Our target was the nucleoside-triphosphatase DRN45_01370: MNILLTGKPRIGKTTIIKKVVKDLKDVGGFYTEEIGDGYRKGFRIITLDGREGVLAHMGIKSRYRVGKYGVNIEDLENIAVKSVEESLDKDIIVIDEIGKMEIFSEKFRNTLEKALDTGKVLGTIMKKSNYFADKVKSRKDVEIIPVEESNRDMLIEEIKETLNQKNLKHRT

We started from this 78-residue minibinder: DSPSARRSKALFARIYAGLRRLDRRGQANARILRALYRASLPLAEPKDHAFIRLIFRRALRRYGVRLSPRELDRFFAR

Predicted starting complex, target first:
Amino acid sequence: MNILLTGKPRIGKTTIIKKVVKDLKDVGGFYTEEIGDGYRKGFRIITLDGREGVLAHMGIKSRYRVGKYGVNIEDLENIAVKSVEESLDKDIIVIDEIGKMEIFSEKFRNTLEKALDTGKVLGTIMKKSNYFADKVKSRKDVEIIPVEESNRDMLIEEIKETLNQKNLKHRT
Amino acid sequence: DSPSARRSKALFARIYAGLRRLDRRGQANARILRALYRASLPLAEPKDHAFIRLIFRRALRRYGVRLSPRELDRFFAR
């Protein structure tokens, strides 16, 4: 079962995933983070094994744009998508975020489908309707969980328990 | 916490307490767990349904209740 978190910006989706996977060893994939101190200038890519790139930035010239940010397709594909491809046999594949910027890449879309077929994705997905995001949300092997004030703390433990049960021999 | 968040947390606490009670009594089988699940949904706001499903997926595994994919679909069907 793949688990994809949704919710308002800054509700803590990325923090939940980081806390869930903090002590796990067989984990791969990537996170995204804001660039800028007090004033958002773009987004960076950080893989779980420490590679970094730029997802999007105000200064990037690209035909792929979201608002004022041009998308760096090269880094998206060579760093973020690559990290997912390398992790298809891992226990957990982190994909943060399945969002408007990432969806521009056909390579991202194809690699995501392969990752979801493993049933090992723990990630985030854009809340708003999108042609591809809606297809992902409709999969029977995907659980979309809205992050709320009411469930944030409990959600960390529930996901940890779910993942541990998948990876351990079943109790009688 | 907002009033909505407090109501949701109270419901989750009641679900967890019910699950612990069933476990202690040796009553955490598929039929009884499904009954608790179905009783819980009308009390929940729609935004909480996915989290409640996650709680029950964990409960099934924790209590050793193994369901086929088809049986699991029927478990969560309304």
């Amino acid at each position: 079962m793949n688990i994809l978190l949704t919710g308002k910006p800054r509700i803590g989706k990325t923090t939940i995933i980081k806390k869930v996977v903090k002590d796990l060893k067989d984990v791969g994939g990537f996170y995204t983070e804001e660039i800028g101190d007090g004033y958002r200038k773009g987004f960076r890519i950080i893989t779980l094994d420490g590679r970094e790139g730029v997802l999007a930035h105000m200064g990037i010239k690209s035909r792929y744009r979201v608002g004022k940010y041009g998308v760096n397709i090269e880094d998206l594909e060579n760093i973020a998508v690559k990290s997912v491809e390398e992790s298809l046999d891992k226990d957990i594949i982190v994909i943060d975020e399945i969002g408007k910027m990432e969806i521009f890449s056909e390579k991202f879309r194809n690699t995501l489908e392969k990752a979801l077929d493993t049933g090992k994705v723990l990630g985030t997905i854009m809340k708003k309707s999108n042609y591809f995001a809606d297809k992902v949300k409709s999969r029977k092997d995907v659980e979309i969980i809205p992050v709320e004030e009411s469930n944030r703390d409990m959600l960390i433990e529930e996901i940890k328990e779910t993942l541990n049960q998948k990876n351990l021999k079943h109790r009688t | 916490d907002s009033p909505s968040a407090r109501r949701s947390k109270a419901l989750f606490a009641r679900i967890y307490a019910g699950l612990r009670r069933l476990d202690r009594r040796g009553q955490a089988n598929a039929r009884i767990l499904r009954a608790l699940y179905r009783a819980s949904l009308p009390l929940a706001e729609p935004k909480d349904h996915a989290f409640i499903r996650l709680i029950f997926r964990r409960a099934l595994r924790r209590y050793g209740v193994r369901l086929s994919p088809r049986e699991l679909d029927r478990f969560f069907a309304r």

The site combined a target strand carrying E143 and I145, a loop from E148 to N151, and a helix presenting M154, L155, E158 and E161, so hydrophobic side chains lay among acidic ones. The binder met it mainly with its first and third helices. Every structure and binding effect you will meet here was computed rather than measured.

## Position 12

We began with F to W at position 12, in the first helix. Seemingly, this variant's predicted affinity was lower than that of the starting design. Phenylalanine had rested against the target's S150 and M154, whereas tryptophan kept only M154. Although the binder's K47 gained a salt bridge to target E148, the larger ring apparently fitted less well.

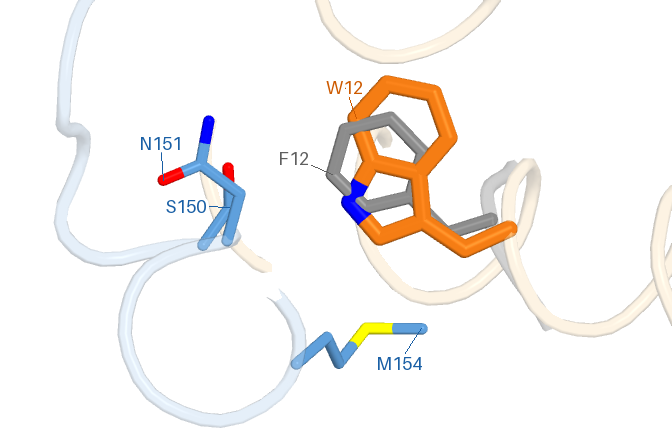
F to W at position 12, with the old side chain gray, the new one orange, and target residues S150, N151 and M154 blue. The close-ups each come from a single predicted structure, whose polar contacts are dashed; the text counts only contacts that most of the models share.

## Position 54

With L to M at position 54, in the third helix, the modelled complex stayed about as stable as before. Methionine kept the target's I145 and E158 and traded T162 for I159, suggesting that another flexible hydrophobic chain could do leucine's job. The starting design remained the running best.

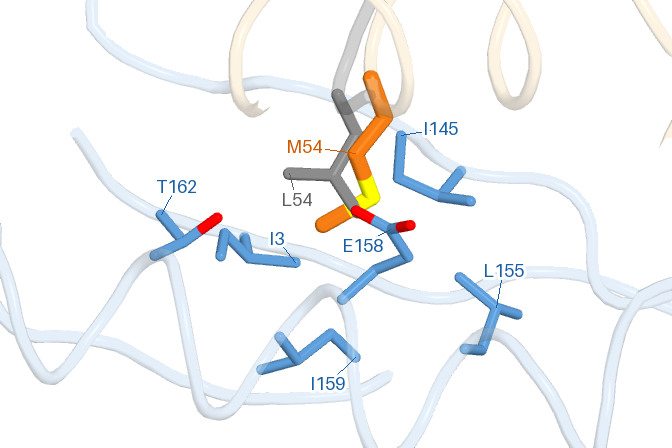
L to M at position 54, among target residues I145, E158, I159 and T162.

## Position 58

The variant with R to Y at position 58 lost predicted affinity. Arginine had lain against the target's E158 and E161, forming a salt bridge with E158. Tyrosine could not be placed reliably, but removing a positive charge beside two glutamates was a plausible cost.

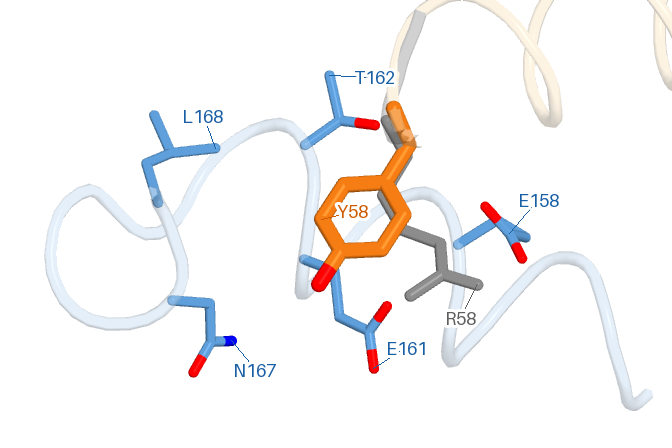
R to Y at position 58, with target residues E158, E161 and T162.

## Position 50

The variant with A to G at position 50 was predicted to bind the target better. Alanine had packed against target I145, while glycine only grazed the strand from E143 to I145. The binder's R53 now also leaned on target E143, so losing the methyl group may have let the third helix settle against the strand. This became the running best.

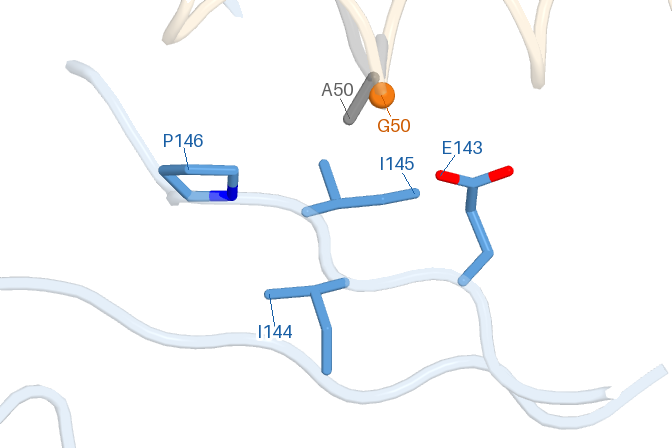
A to G at position 50, beside target residues E143 to P146.

## Positions 5 and 16

Together, A to D at position 5 and Y to R at position 16 left an about equally good binder in the prediction. Arginine replaced tyrosine's hydrogen bond to target E158 with a salt bridge and kept contact with M154. Where alanine had skimmed target S150, aspartate brought a negative charge near E148. Attraction and repulsion may have cancelled, and neither substitution was kept.

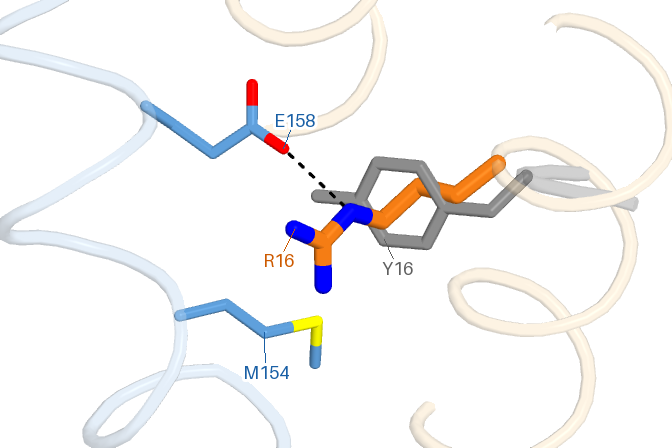
Y to R at position 16, with target residues M154 and E158.

## Positions 9 and 50

The binder bearing K to R at position 9 and G to A at position 50 was expected to stick to the target worse than the running best. Arginine retained lysine's contact with target S150, reached M154 and hydrogen-bonded to the E149 backbone. Alanine regained target I145, but the binder's R53 stopped packing against E143. Given the earlier comparison at position 50, alanine was the likelier cause, though arginine was never tested alone.

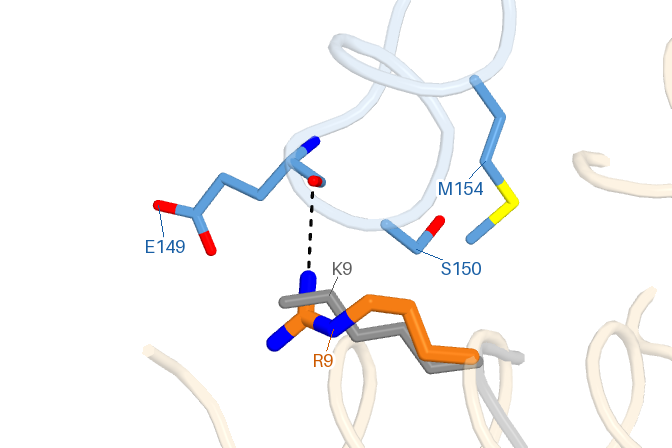
K to R at position 9, with target residues E149, S150 and M154.

## Positions 5 and 54

Next came A to D at position 5 with L to F at position 54, and computed affinity appeared far lower than that of the running best. Leucine had fitted against the target's I145, E158 and T162, and neither new residue could be positioned with confidence. A bulky ring, an acid near the acidic loop, or both might have been responsible.

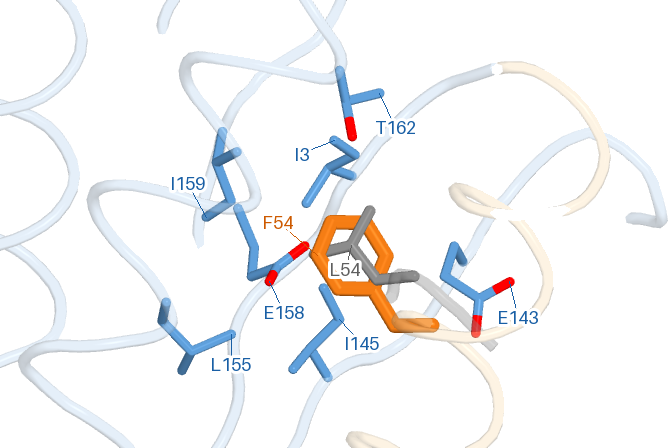
L to F at position 54, among target residues I145, E158, I159 and T162.

## Positions 47 and 48

Owing to K to I at position 47 and D to R at position 48, the predicted complex weakened greatly. On the third helix, lysine had touched target E148 and aspartate had just brushed S150. The new arrangement was uncertain, so contacts could not explain the drop, although losing a positive charge near E148 may have contributed.

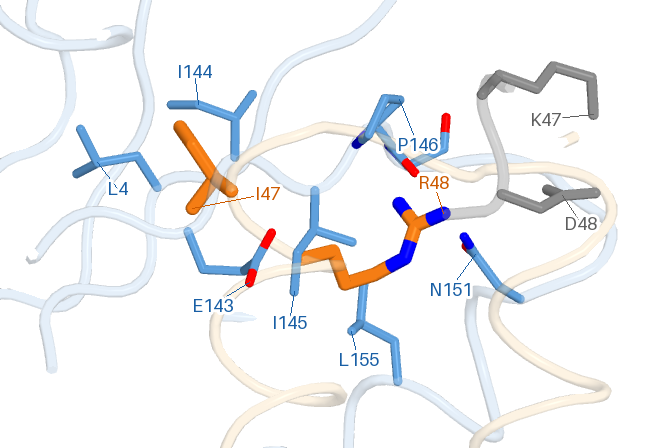
K to I at position 47 and D to R at position 48, laid onto the earlier design's pose, with target residues E143 to V147 and N151.

## Position 51

The variant carrying F to S at position 51 lost affinity in the model. Phenylalanine had sat centrally against the target's N151, M154, L155 and E158, a patch that small, polar serine hardly reached. The binder's F12 and L54 also lost contacts, suggesting that the ring had supported the packing around it.

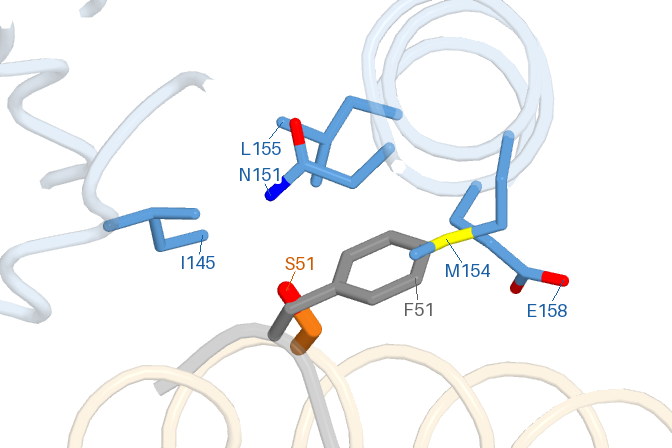
F to S at position 51, with target residues N151, M154, L155 and E158.

## Positions 47 and 58

The variant combining K to H at position 47 and R to K at position 58 was predicted to bind far worse. The old lysine had contacted target E148, and arginine had paired with E158. No dependable pose emerged for their replacements. Histidine is mostly uncharged and lysine offers fewer hydrogen bonds than arginine, so either could have loosened the hold on these acids.

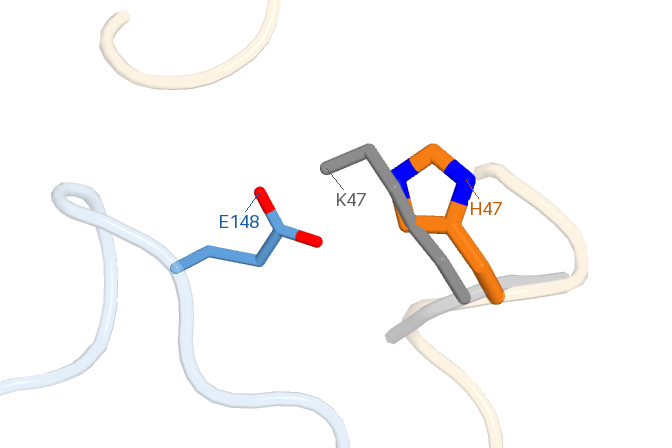
K to H at position 47, laid onto the earlier design's pose, with target residue E148.

## Positions 50 and 54

G to N at position 50 with L to F at position 54 left a weaker predicted binder. Asparagine went beyond glycine's light touch to hydrogen-bond with the backbone of target I144, and phenylalanine added I3, E143 and I159 while giving up T162. However, the binder's R53 lost both its packing and its salt bridge with target E143. The added bulk may have displaced that pairing.

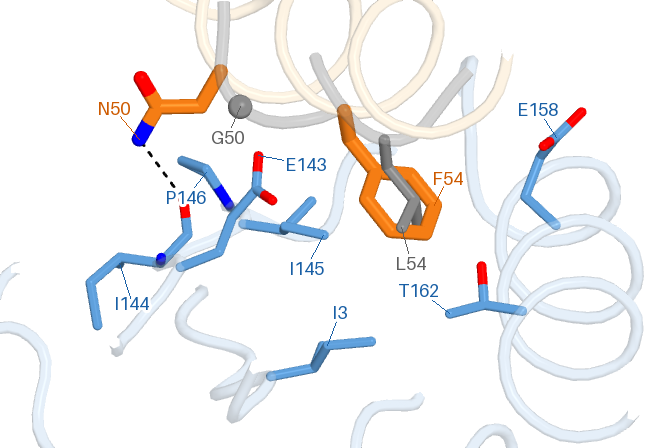
G to N at position 50 and L to F at position 54, with target residues I3, E143 to P146 and E158.

## Position 51 again

The binder bearing F to K at position 51 was computed to stick far worse than the running best. Lysine's placement was unresolved. Presumably a charged chain was a poor substitute for a ring covering the target's hydrophobic M154 and L155, even with acids nearby.

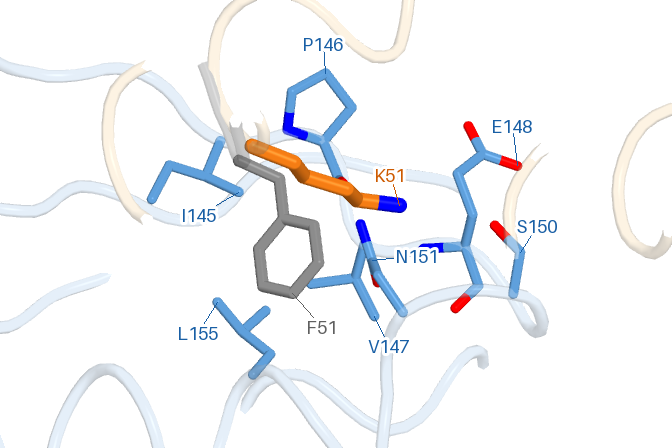
F to K at position 51, laid onto the earlier design's pose, with target residues I145, E148, N151 and L155.

## Position 53

With R to G at position 53, predicted affinity seemed far lower than that of the running best. Arginine had packed against target E143 and formed a salt bridge with it, while glycine made no lasting contact. The lost pairing probably mattered, and glycine may also have loosened the helix at this point.

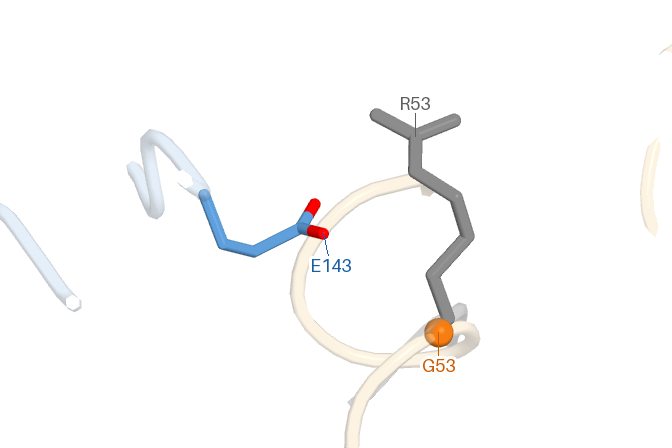
R to G at position 53, with target residue E143.

## Positions 5 and 61

Owing to A to T at position 5 and R to L at position 61, the modelled complex strengthened. Threonine nestled against the target's E149 and S150, where alanine had scarcely reached S150. At position 61, contact shifted from target L168 to Q165. Better packing at either edge of the site could explain the gain, and both substitutions entered the running best.

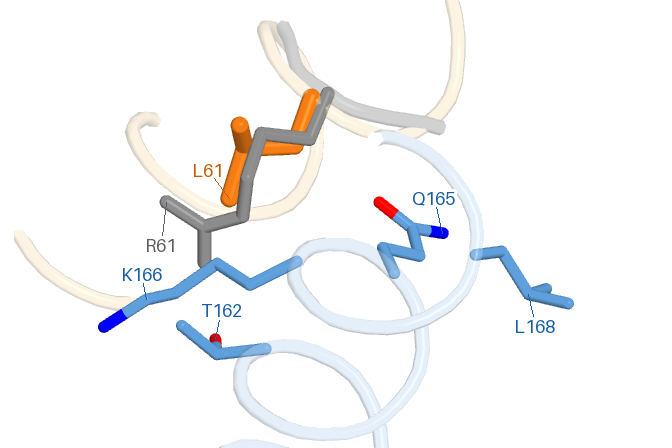
R to L at position 61, with target residues T162, Q165 and L168.

## Position 54 again

The variant with L to Y at position 54 lost a great deal of predicted affinity. Tyrosine kept leucine's contacts with target I145 and E158, reached further, and hydrogen-bonded to T162 and the E158 backbone. Yet the binder's Y16, F51 and R53 lost packing against target M154, E158 and E143, respectively. The ring apparently made its contacts at the expense of the wider interface.

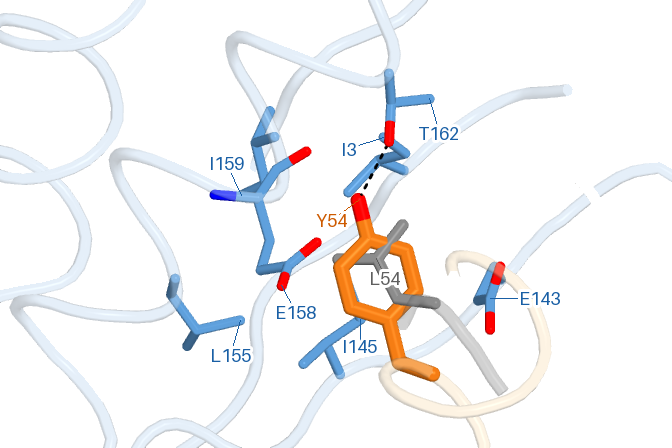
L to Y at position 54, among target residues E143, I145, E158 and T162.

## Position 32

The variant with I to G at position 32, in the second helix, was predicted to bind the target better. Neither residue made steady contact with the target. The binder's I55 gained packing against target E158, but the contacts did not really explain the improvement. This substitution was kept.

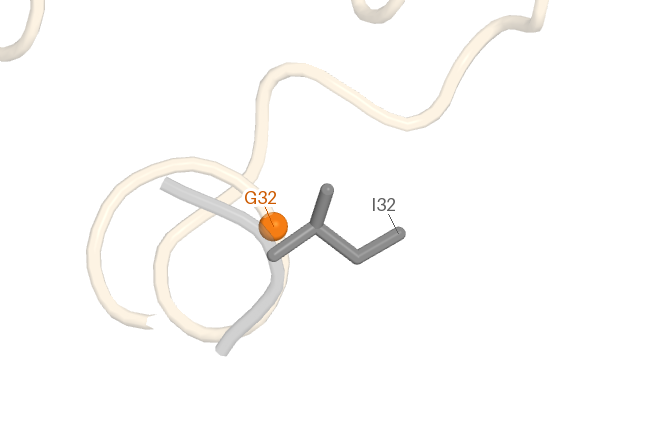
I to G at position 32, with no target residue close enough to be drawn.

## What the target wanted

The best design overall carried T5, G32, G50 and L61, and its predicted binding was far better than that of the start, with a confidently modelled interface. Its sequence was: DSPSTRRSKALFARIYAGLRRLDRRGQANARGLRALYRASLPLAEPKDHGFIRLIFRRALLRYGVRLSPRELDRFFAR

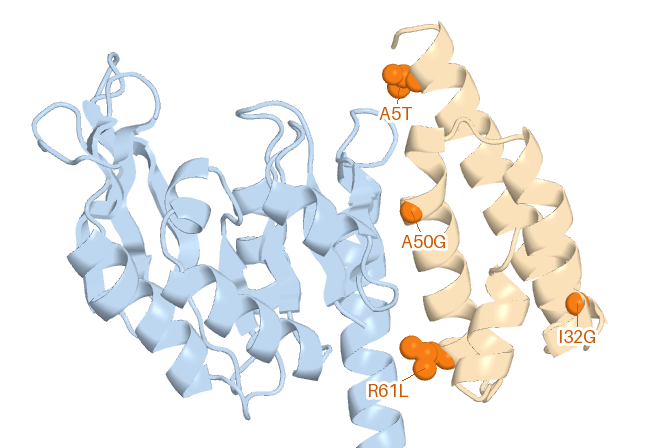
The whole final complex, with the target pale blue, the binder pale orange, and side chains differing from the start as orange spheres.

So what should you take away? The predictions favored a hydrophobic centre on the binder: phenylalanines at positions 12 and 51 over target M154, and leucine or methionine at position 54 against target I145. Around it, they favored arginines at positions 53 and 58, paired with the target's E143 and with E158 and E161, respectively. The binder's Y16 and R57 added polar contacts whose separate worth was not tested. Glycine was preferred at position 50 and, for unclear reasons, at 32, while T5 and L61 were supported only as a pair.

The predictions argued against tryptophan at position 12, small polar or charged residues at 51, aromatic rings at 54, and giving up the arginine at 53 or 58. They favored side chains that preserved their neighbours' fit over larger ones that simply touched more of the target.